Editing an antibody Fv against toxin HicA

The starting design was an antibody Fv modelled across the strands of toxin HicA from the Parcubacteria group, with its light chain also reaching a neighbouring loop and helix.

Target sequence: MPKKLSNWVFRDVVGFLKAHGFGLHRVRGSEHFYKGVYGGEQRLVSVPFHGSKPIKPGTIKSIIVQSGIPETEWRADK

Starting design: VH: QITLKESGPTLVKPTQTLTLTCTFSGFSLSTSNMSVSWIRQPPGKALEWLASIFSDDDKDYNPSLKSRLTVTKDTSKNQVVLTMTNMDPVDTATYYCARSYVMIIDYWGQGTLVTVSS VL: DIQMTQSPSSLSTSVGDRVTITCRASQDIGFFLAWYQQKPGKAPKLLIYDADKLQSGVASRFSGSGSGTDFTFTISSLQPEDVATYFCQQSSGTSRTFGQGTKLEIK

Here is the predicted structure of the unmutated complex.
């Protein structure tokens, strides 16, 4: 079953980022910043924490762009 | 070995400004993801977070006390300084400095009791 | 503004007993919860971070569980040296808030 990114919660996003070598760098307000390296470049990804509800689709797209990890890898998870 | 120690006056009069220094060893605030926090504990009461200062000189303050608090650092001396203005008897507490790695507070100083009285 | 409510406020029990302390958050804090031990006249010591992860050098009789709003701290078999006050603390955002503490004594 293909994974729809619109169903992802905070834990799913963080789990994927950690699996790709990103680590929690900072927390400010509701924003949790993850830092890592992908494609030889340092990346900083802002992931909002609003409890256990799904992250909005536009925010998921922004997270994917910031990570530098291709959307196809995100969708192929698990 | 990681240690932190608070120093400063133990007795302060109402309306005066409190200045406390945290001197630490075994780590550096130049290291990414490190921060030093100030926390206080009134006698017999809960711990209250006051402020944090990060390796990049960013600062977080307790919103209810922000107008009274300033935190600064001197990385070359391994020191963090807390200033708290307009002290009142309700501010009588043990004041701690502590290290955080990311958001985990893992090492605490021994604390210093500050009494505010006429 | 996230409030942390601990229960019980105090607890008296016997060596070897299982001890359970709870902490409730006023809103969902995920797994961003820590437990501290504070012995009389001493600074707090970190025992558990991220709700259920044991800090290095901490005895395995200590454990934590929970996520969201309800969290539990457990001592599987109480030892004499465990006489202390125990605090929870959340760090899901900028503010750090502590529970009021649970004073643990031995009968």

Numbering is sequential along each chain, not by an antibody scheme. In the heavy chain, Asn33 hydrogen-bonded to target His25, Phe54 lay against target Arg26, and Asp58 formed salt bridges with target Arg26 and Arg28. Heavy-chain Val102 and Met103, in CDR-H3, covered target Leu24, His25 and Val27. In the light chain, Asp28 met the target loop at Gly51 and Ser52, Phe32 sat among target Phe10, His32 and Phe49, and Ser92 and Thr94 hydrogen-bonded to target His32 and Gly29, respectively.

The binding labels here rest on predicted interfaces, so structures and outcomes alike were computed, not measured. Each variant was built from the best design so far, called the reference, and compared with it.

1. Light-chain Ser92→Arg replaced a CDR-L3 residue that touched target Phe49 and hydrogen-bonded through its backbone to target His32. The predicted effect on binding was strongly unfavorable, and the reference stayed. No reliable pose emerged, so it could only be inferred that a long, charged side chain suited this spot poorly.

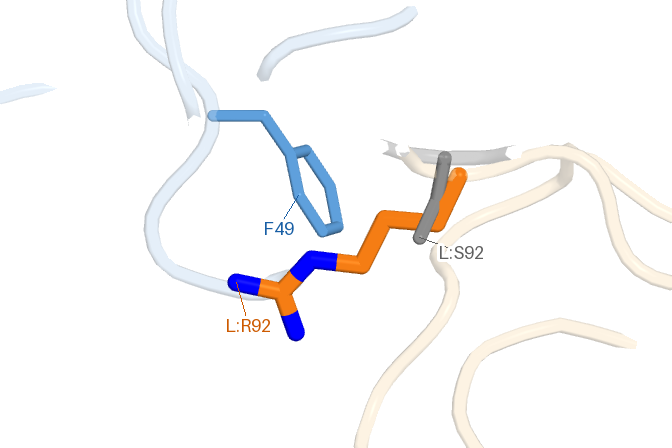
Light-chain Ser92→Arg beside target Phe49, with the old side chain gray, the new one orange and target residues blue. Only one of the repeated predictions is pictured each time, with dashes for its possible hydrogen bonds; some don't hold up in repeat predictions, and the text doesn't count them.

2. Light-chain Ile29→Trp + Gly93→Met enlarged two residues at the fringe: Ile29 grazed target Phe49, and Gly93 grazed target Val27 and Gly29. My read of the prediction was a probable large loss in affinity, and neither edit was kept. The complex could not be placed with confidence. Added bulk may have crowded either loop.

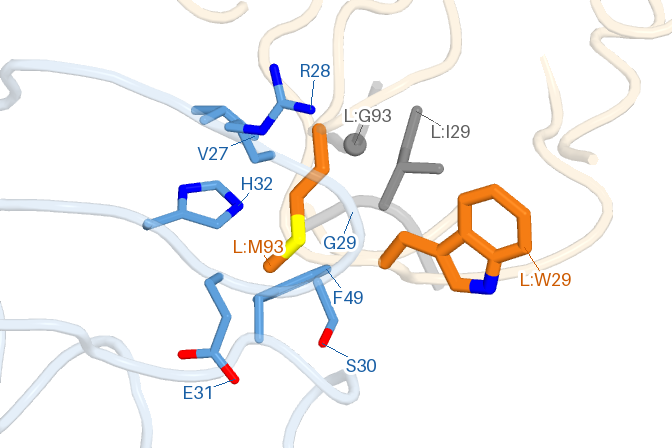
Light-chain Ile29→Trp + Gly93→Met, laid onto the earlier pose, with target Val27 through His32 and Phe49.

3. Heavy-chain Val102→Glu put an acid where valine had rested on target Leu24 and His25. The variant behaved as an improved binder in the model and became the reference. Glu102 formed a salt bridge with target Lys18, lay against target Gly23 and Leu24, and hydrogen-bonded to the Leu24 backbone, probably exploiting polar partners that valine could not use. Elsewhere, heavy-chain Met103 gained target Leu24, while light-chain Ser92 lost target Phe49. Light-chain Asp52 paired with target Arg11, though light-chain Lys53 also came near that positive charge.

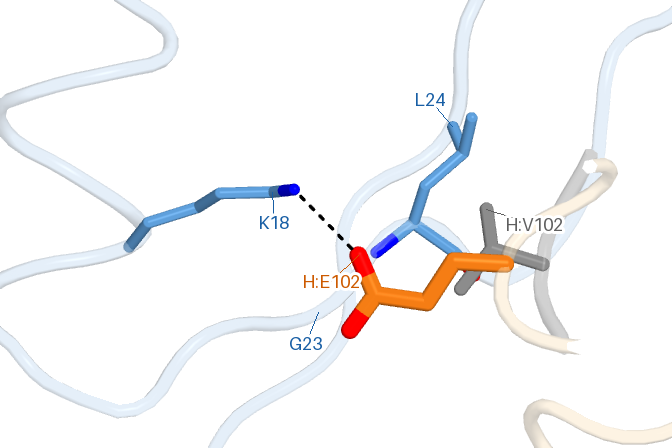
Heavy-chain Val102→Glu, with the old binder laid onto the new pose, beside target Lys18, Gly23 and Leu24.

4. Light-chain Ser92→Lys changed a residue whose remaining contact was its backbone hydrogen bond to target His32. This binder was a much weaker predicted hit than the reference and was dropped. Lysine reached target Phe49 but lost that bond. The bonds from heavy-chain Glu102 and light-chain Thr94 to the target backbone also disappeared, suggesting that accommodating lysine shifted both chains.

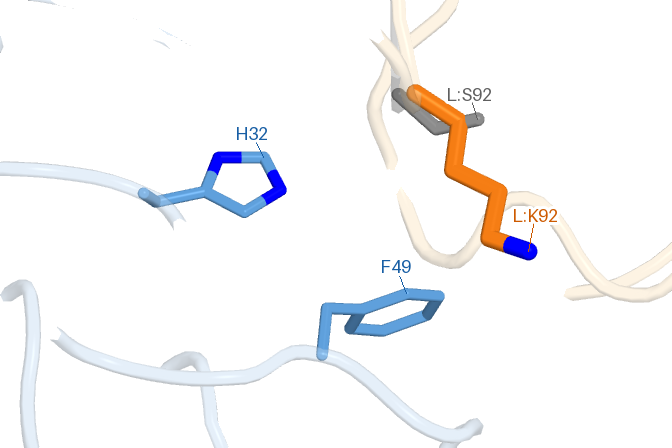
Light-chain Ser92→Lys with target His32 and Phe49.

5. Heavy-chain Phe54→Arg + light-chain Asp52→Tyr replaced a ring lying on target Arg26 and an acid paired with target Arg11. The computed effect on binding was strongly unfavorable, and the reference held. There was no trustworthy pose. Setting arginine against arginine and removing a salt bridge were both plausible costs, but they could not be separated.

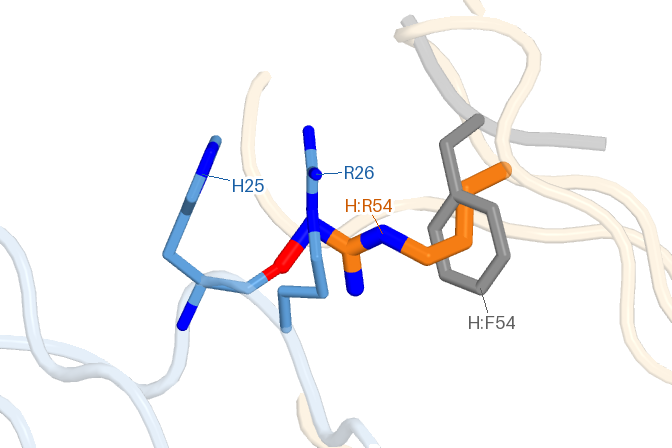
Heavy-chain Phe54→Arg with target His25 and Arg26.

6. Light-chain Asp50→Glu lengthened a CDR-L2 acid that only brushed target Arg11. I read this as probably no real difference in predicted affinity, and the edit was not kept. Glu50 gained a salt bridge with target Lys18, which perhaps added little because heavy-chain Glu102 already paired with that lysine.

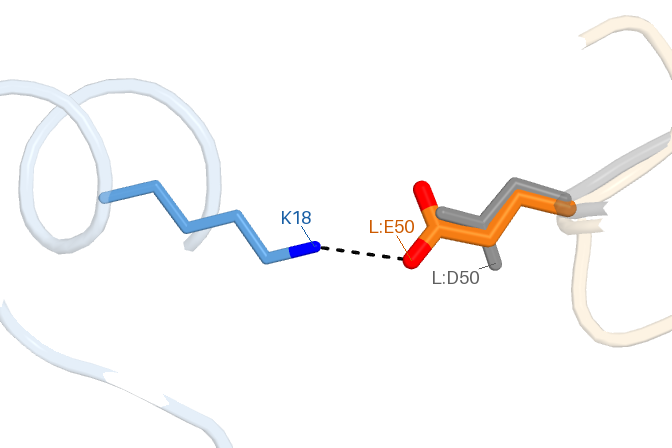
Light-chain Asp50→Glu with target Lys18.

7. Light-chain Ile29→Trp, this time alone, replaced a residue in marginal contact with target Phe49. The variant was modelled as a compromised binder and set aside. Trp29 made a backbone hydrogen bond to target His32, but heavy-chain Glu102 lost its bond to target Leu24, heavy-chain Met103 left target Val27, and light-chain Asp28 left target Gly51. The large ring probably disturbed the seating of the Fv.

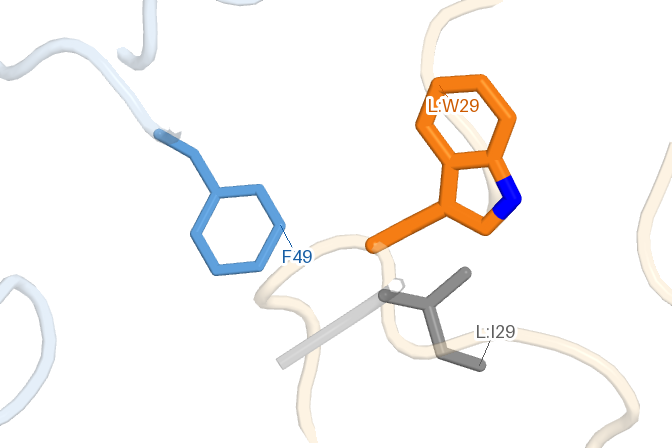
Light-chain Ile29→Trp with target Phe49.

8. Light-chain Asp28→Ser shortened a CDR-L1 residue that lay against target Gly51 and hydrogen-bonded to both the backbone and side chain of target Ser52. The binder was a far weaker computed hit than the reference, which stood. No dependable pose was found. Serine may have lacked the reach or the charge to hold this loop.

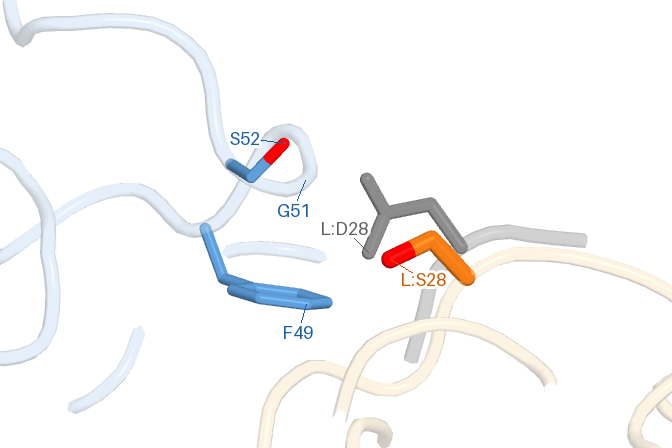
Light-chain Asp28→Ser with target Phe49, Gly51 and Ser52.

9. Heavy-chain Asp56→His + light-chain Gly30→Asp altered two peripheral residues, the first skimming target His25 and the second target Phe49 and Ser52. The expected effect on binding was strongly unfavorable, and both edits were discarded. The pose was uncertain, and the slight earlier contacts did not explain the loss.

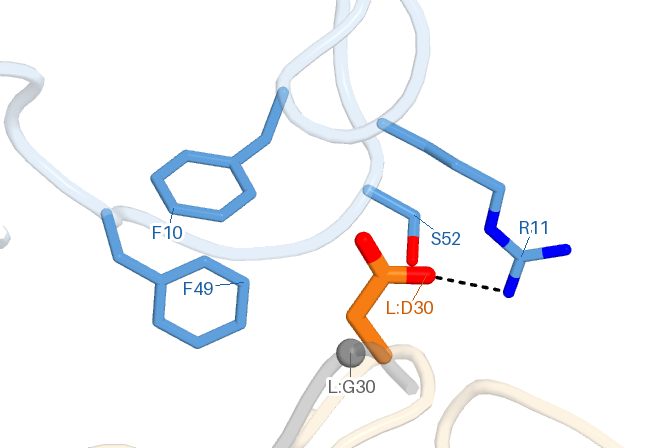
Light-chain Gly30→Asp with target Phe10, Arg11, Phe49 and Ser52.

10. Light-chain Asp28→Asn exchanged the acid facing target Gly51 and Ser52 for an amide of similar size. My read was a probable large loss in modelled affinity, so Asp28 stayed. No convincing pose formed. Since serine and asparagine both fared badly, the carboxylate itself seemed important, perhaps as a stronger hydrogen-bond acceptor.

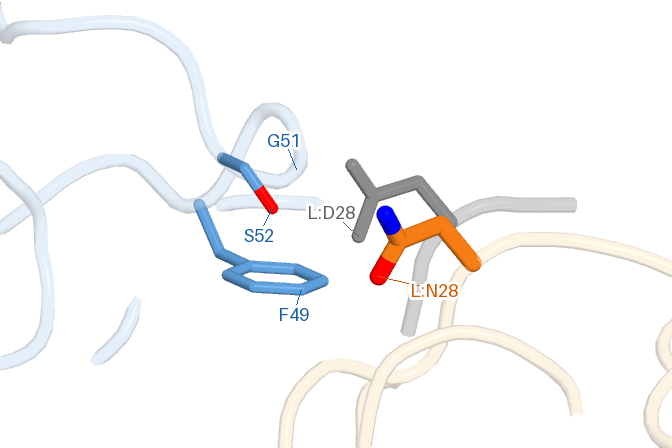
Light-chain Asp28→Asn with target Phe49, Gly51 and Ser52.

11. Heavy-chain Ser32→Phe + Phe54→Tyr changed a CDR-H1 serine that scarcely reached target His25 and Lys35, along with the ring on target Arg26. The variant behaved as an improved binder in the prediction and became the reference. Phe32 nestled against target Gly23, His25 and Lys35, and its backbone hydrogen-bonded to His25. Tyr54 kept the Arg26 contact, and heavy-chain Asp60 gained a salt bridge with target Arg28. The newly covered strand surface offered a likely reason, although neither edit was tested alone.

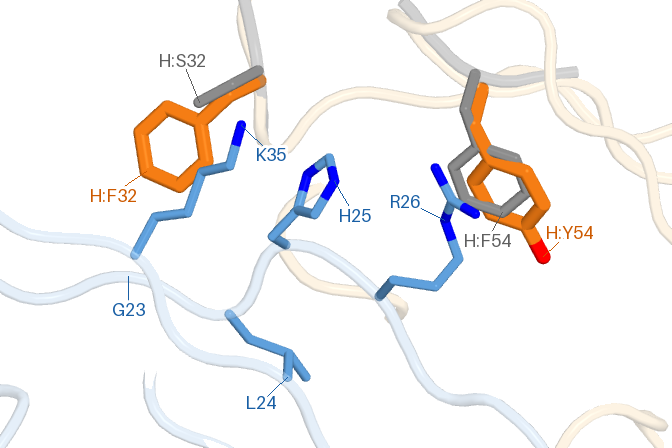
Heavy-chain Ser32→Phe + Phe54→Tyr with target Gly23 through Arg26 and Lys35.

12. Light-chain Ser92→Val + Gly93→Ser changed the residue whose backbone bonded to target His32 and its neighbour, which brushed target Val27 and Gly29. This binder was a stronger predicted hit than the reference and replaced it. Val92 kept the bond and added contact with target Phe49, while Ser93 only grazed target Val27. Light-chain Thr94 traded its hydrogen bond to target Gly29 for packing against Val27. Better nonpolar contact may explain the gain, which belonged to the pair.

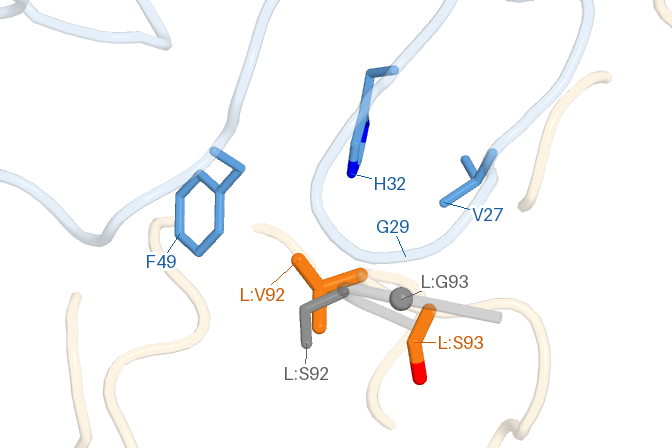
Light-chain Ser92→Val + Gly93→Ser with target Val27, Gly29, His32 and Phe49.

13. Heavy-chain Phe32→Leu + light-chain Lys53→Asp removed the ring on target Gly23, His25 and Lys35 and reversed a positive charge near target Arg11. The predicted effect on binding was strongly unfavorable, and the pair was dropped. Leu32 retained only target Lys35, and Asp53 hardly met Arg11. Heavy-chain Glu102 lost its salt bridge and its bond to the target backbone. Heavy-chain Asn33 picked up target His25 and light-chain Asp50 picked up target Lys18, but these substitutes apparently fell short.

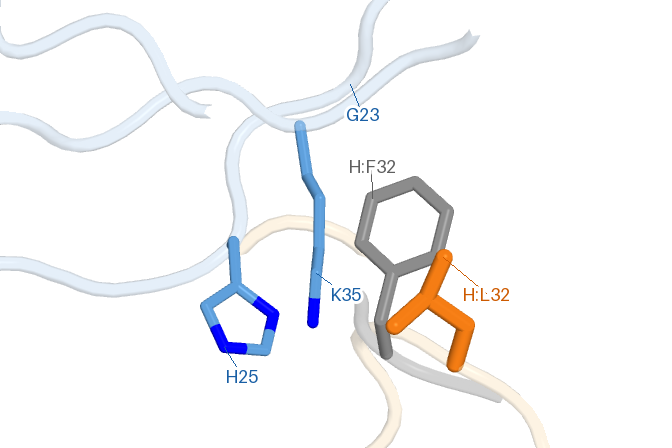
Heavy-chain Phe32→Leu with target Gly23, His25 and Lys35.

14. Heavy-chain Asn33→Pro replaced a residue that by now only skimmed target Leu24. I read the model as a probable large loss in affinity, and the reference remained. Proline made the same faint contact, but neighbouring heavy-chain Phe32 lost its backbone bond to target His25 while gaining contact with Leu24. Proline's constrained backbone probably reshaped the loop.

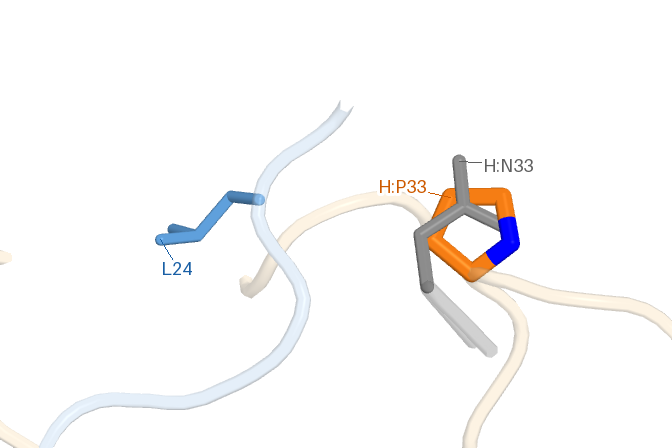
Heavy-chain Asn33→Pro with target Leu24.

15. Heavy-chain Asp56→Asn + light-chain Val92→Asp neutralized an acid now paired with target Arg26 and put a charge on the residue contacting target His32 and Phe49. The variant was computed to be a severely compromised binder and was not kept. It had no reliable pose. Losing the salt bridge, placing an acid against a nonpolar ring, or both could have been responsible.

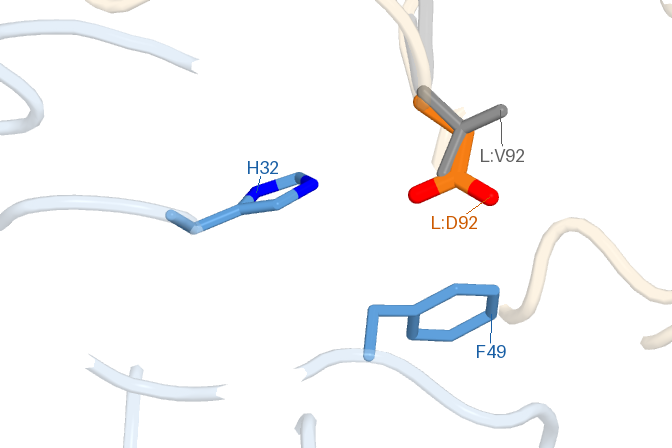
Light-chain Val92→Asp, laid onto the earlier pose, with target His32 and Phe49.

16. Heavy-chain Glu102→Ser removed the carboxylate that engaged target Lys18 and the target Leu24 backbone. The binder was a much weaker modelled hit than the reference, so Glu102 stayed. Serine still touched target Gly23 and Leu24 but made neither polar link, and heavy-chain Phe32 came away from target Gly23 and His25. Light-chain Asp50 took over target Lys18 without rescuing the result, suggesting that Glu102 also helped seat the heavy chain.

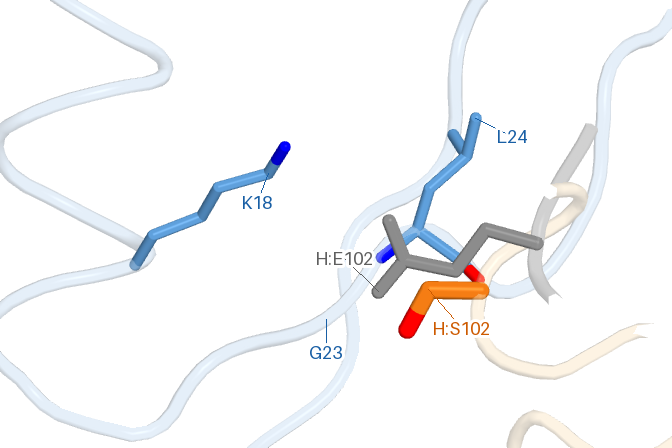
Heavy-chain Glu102→Ser with target Lys18, Gly23 and Leu24.

17. Heavy-chain Asp58→Gln + Met103→Trp changed the acid bridging target Arg26 and Arg28 and the flexible side chain lying across target Leu24 and Val27. The computed effect on binding was strongly unfavorable, and neither edit was carried forward. The binder could not be confidently placed. Lost charge pairing and an oversized ring were both possible causes.

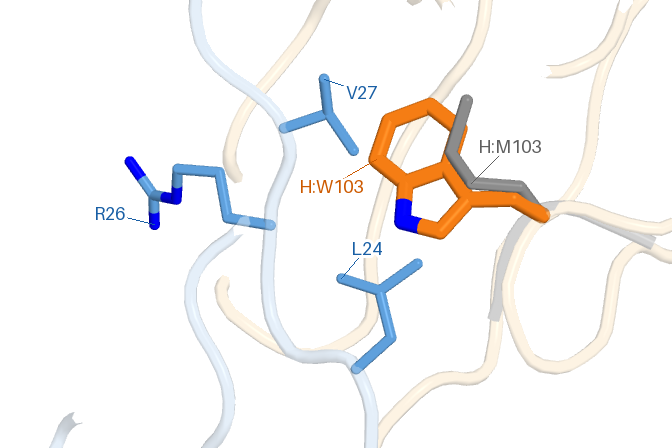
Heavy-chain Met103→Trp with target Leu24, Arg26 and Val27.

18. Heavy-chain Phe32→Tyr + Glu102→Asp added a hydroxyl to the ring on target Gly23, His25 and Lys35 and shortened the acid contacting target Lys18, Gly23 and Leu24. My read was a probable large loss in predicted affinity, leaving the reference unchanged. Tyr32 kept the ring's contacts and added hydrogen bonds to the target backbone at Gly23 and Lys35. Asp102 kept both polar links and lost only its contact with Gly23. These contacts did not explain so large a drop.

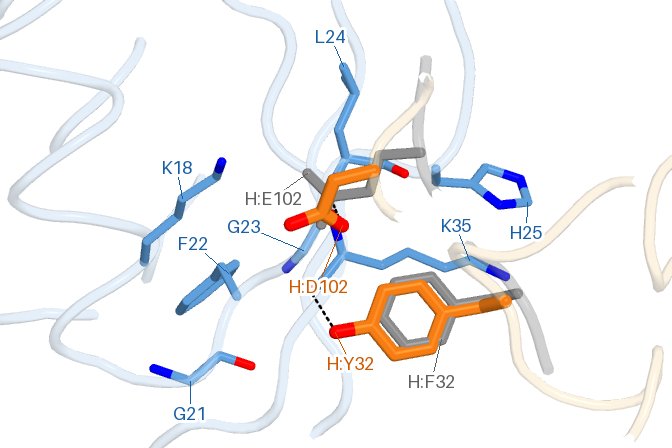
Heavy-chain Phe32→Tyr + Glu102→Asp with target Lys18, Gly21 through His25 and Lys35.

The best design overall was variant 12, carrying heavy-chain Ser32→Phe + Phe54→Tyr + Val102→Glu and light-chain Ser92→Val + Gly93→Ser. It was predicted to bind far better than the starting design, with moderate confidence in the modelled interface.

Final design: VH: QITLKESGPTLVKPTQTLTLTCTFSGFSLSTFNMSVSWIRQPPGKALEWLASIYSDDDKDYNPSLKSRLTVTKDTSKNQVVLTMTNMDPVDTATYYCARSYEMIIDYWGQGTLVTVSS VL: DIQMTQSPSSLSTSVGDRVTITCRASQDIGFFLAWYQQKPGKAPKLLIYDADKLQSGVASRFSGSGSGTDFTFTISSLQPEDVATYFCQQSVSTSRTFGQGTKLEIK

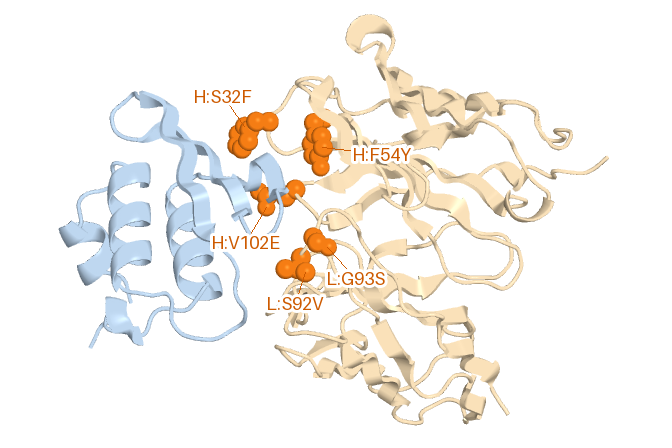
The whole final complex, with the target pale blue, the binder pale orange and side chains that differ from the start as orange spheres.

Against this target, the predictions favored well-placed acids facing basic residues: heavy-chain Glu102 at target Lys18, heavy-chain Asp56, Asp58 and Asp60 around target Arg26 and Arg28, and light-chain Asp52 at target Arg11. Single edits gave the clearest support to heavy-chain Glu102 and to another acid, light-chain Asp28 at target Ser52. Both also hydrogen-bonded to the target backbone. A second acid for target Lys18 brought no clear benefit.

Between these polar anchors, the favored design supplied close packing. Heavy-chain Phe32 and Tyr54 set rings against target His25 and Arg26, and heavy-chain Met103 covered target Leu24 and Val27. Light-chain Phe32 and the compact, uncharged Val92 met target His32 and Phe49. Support for these choices came mostly from paired edits and modelled contacts.

The predictions disfavored charge at light-chain position 92, tryptophan at light-chain 29, neutral replacements for light-chain Asp28 or heavy-chain Glu102, and proline at heavy-chain 33. Even the conservative pairing of heavy-chain Tyr32 with Asp102 fared poorly, leaving phenylalanine and glutamate as the favored combination over target Gly23 through His25.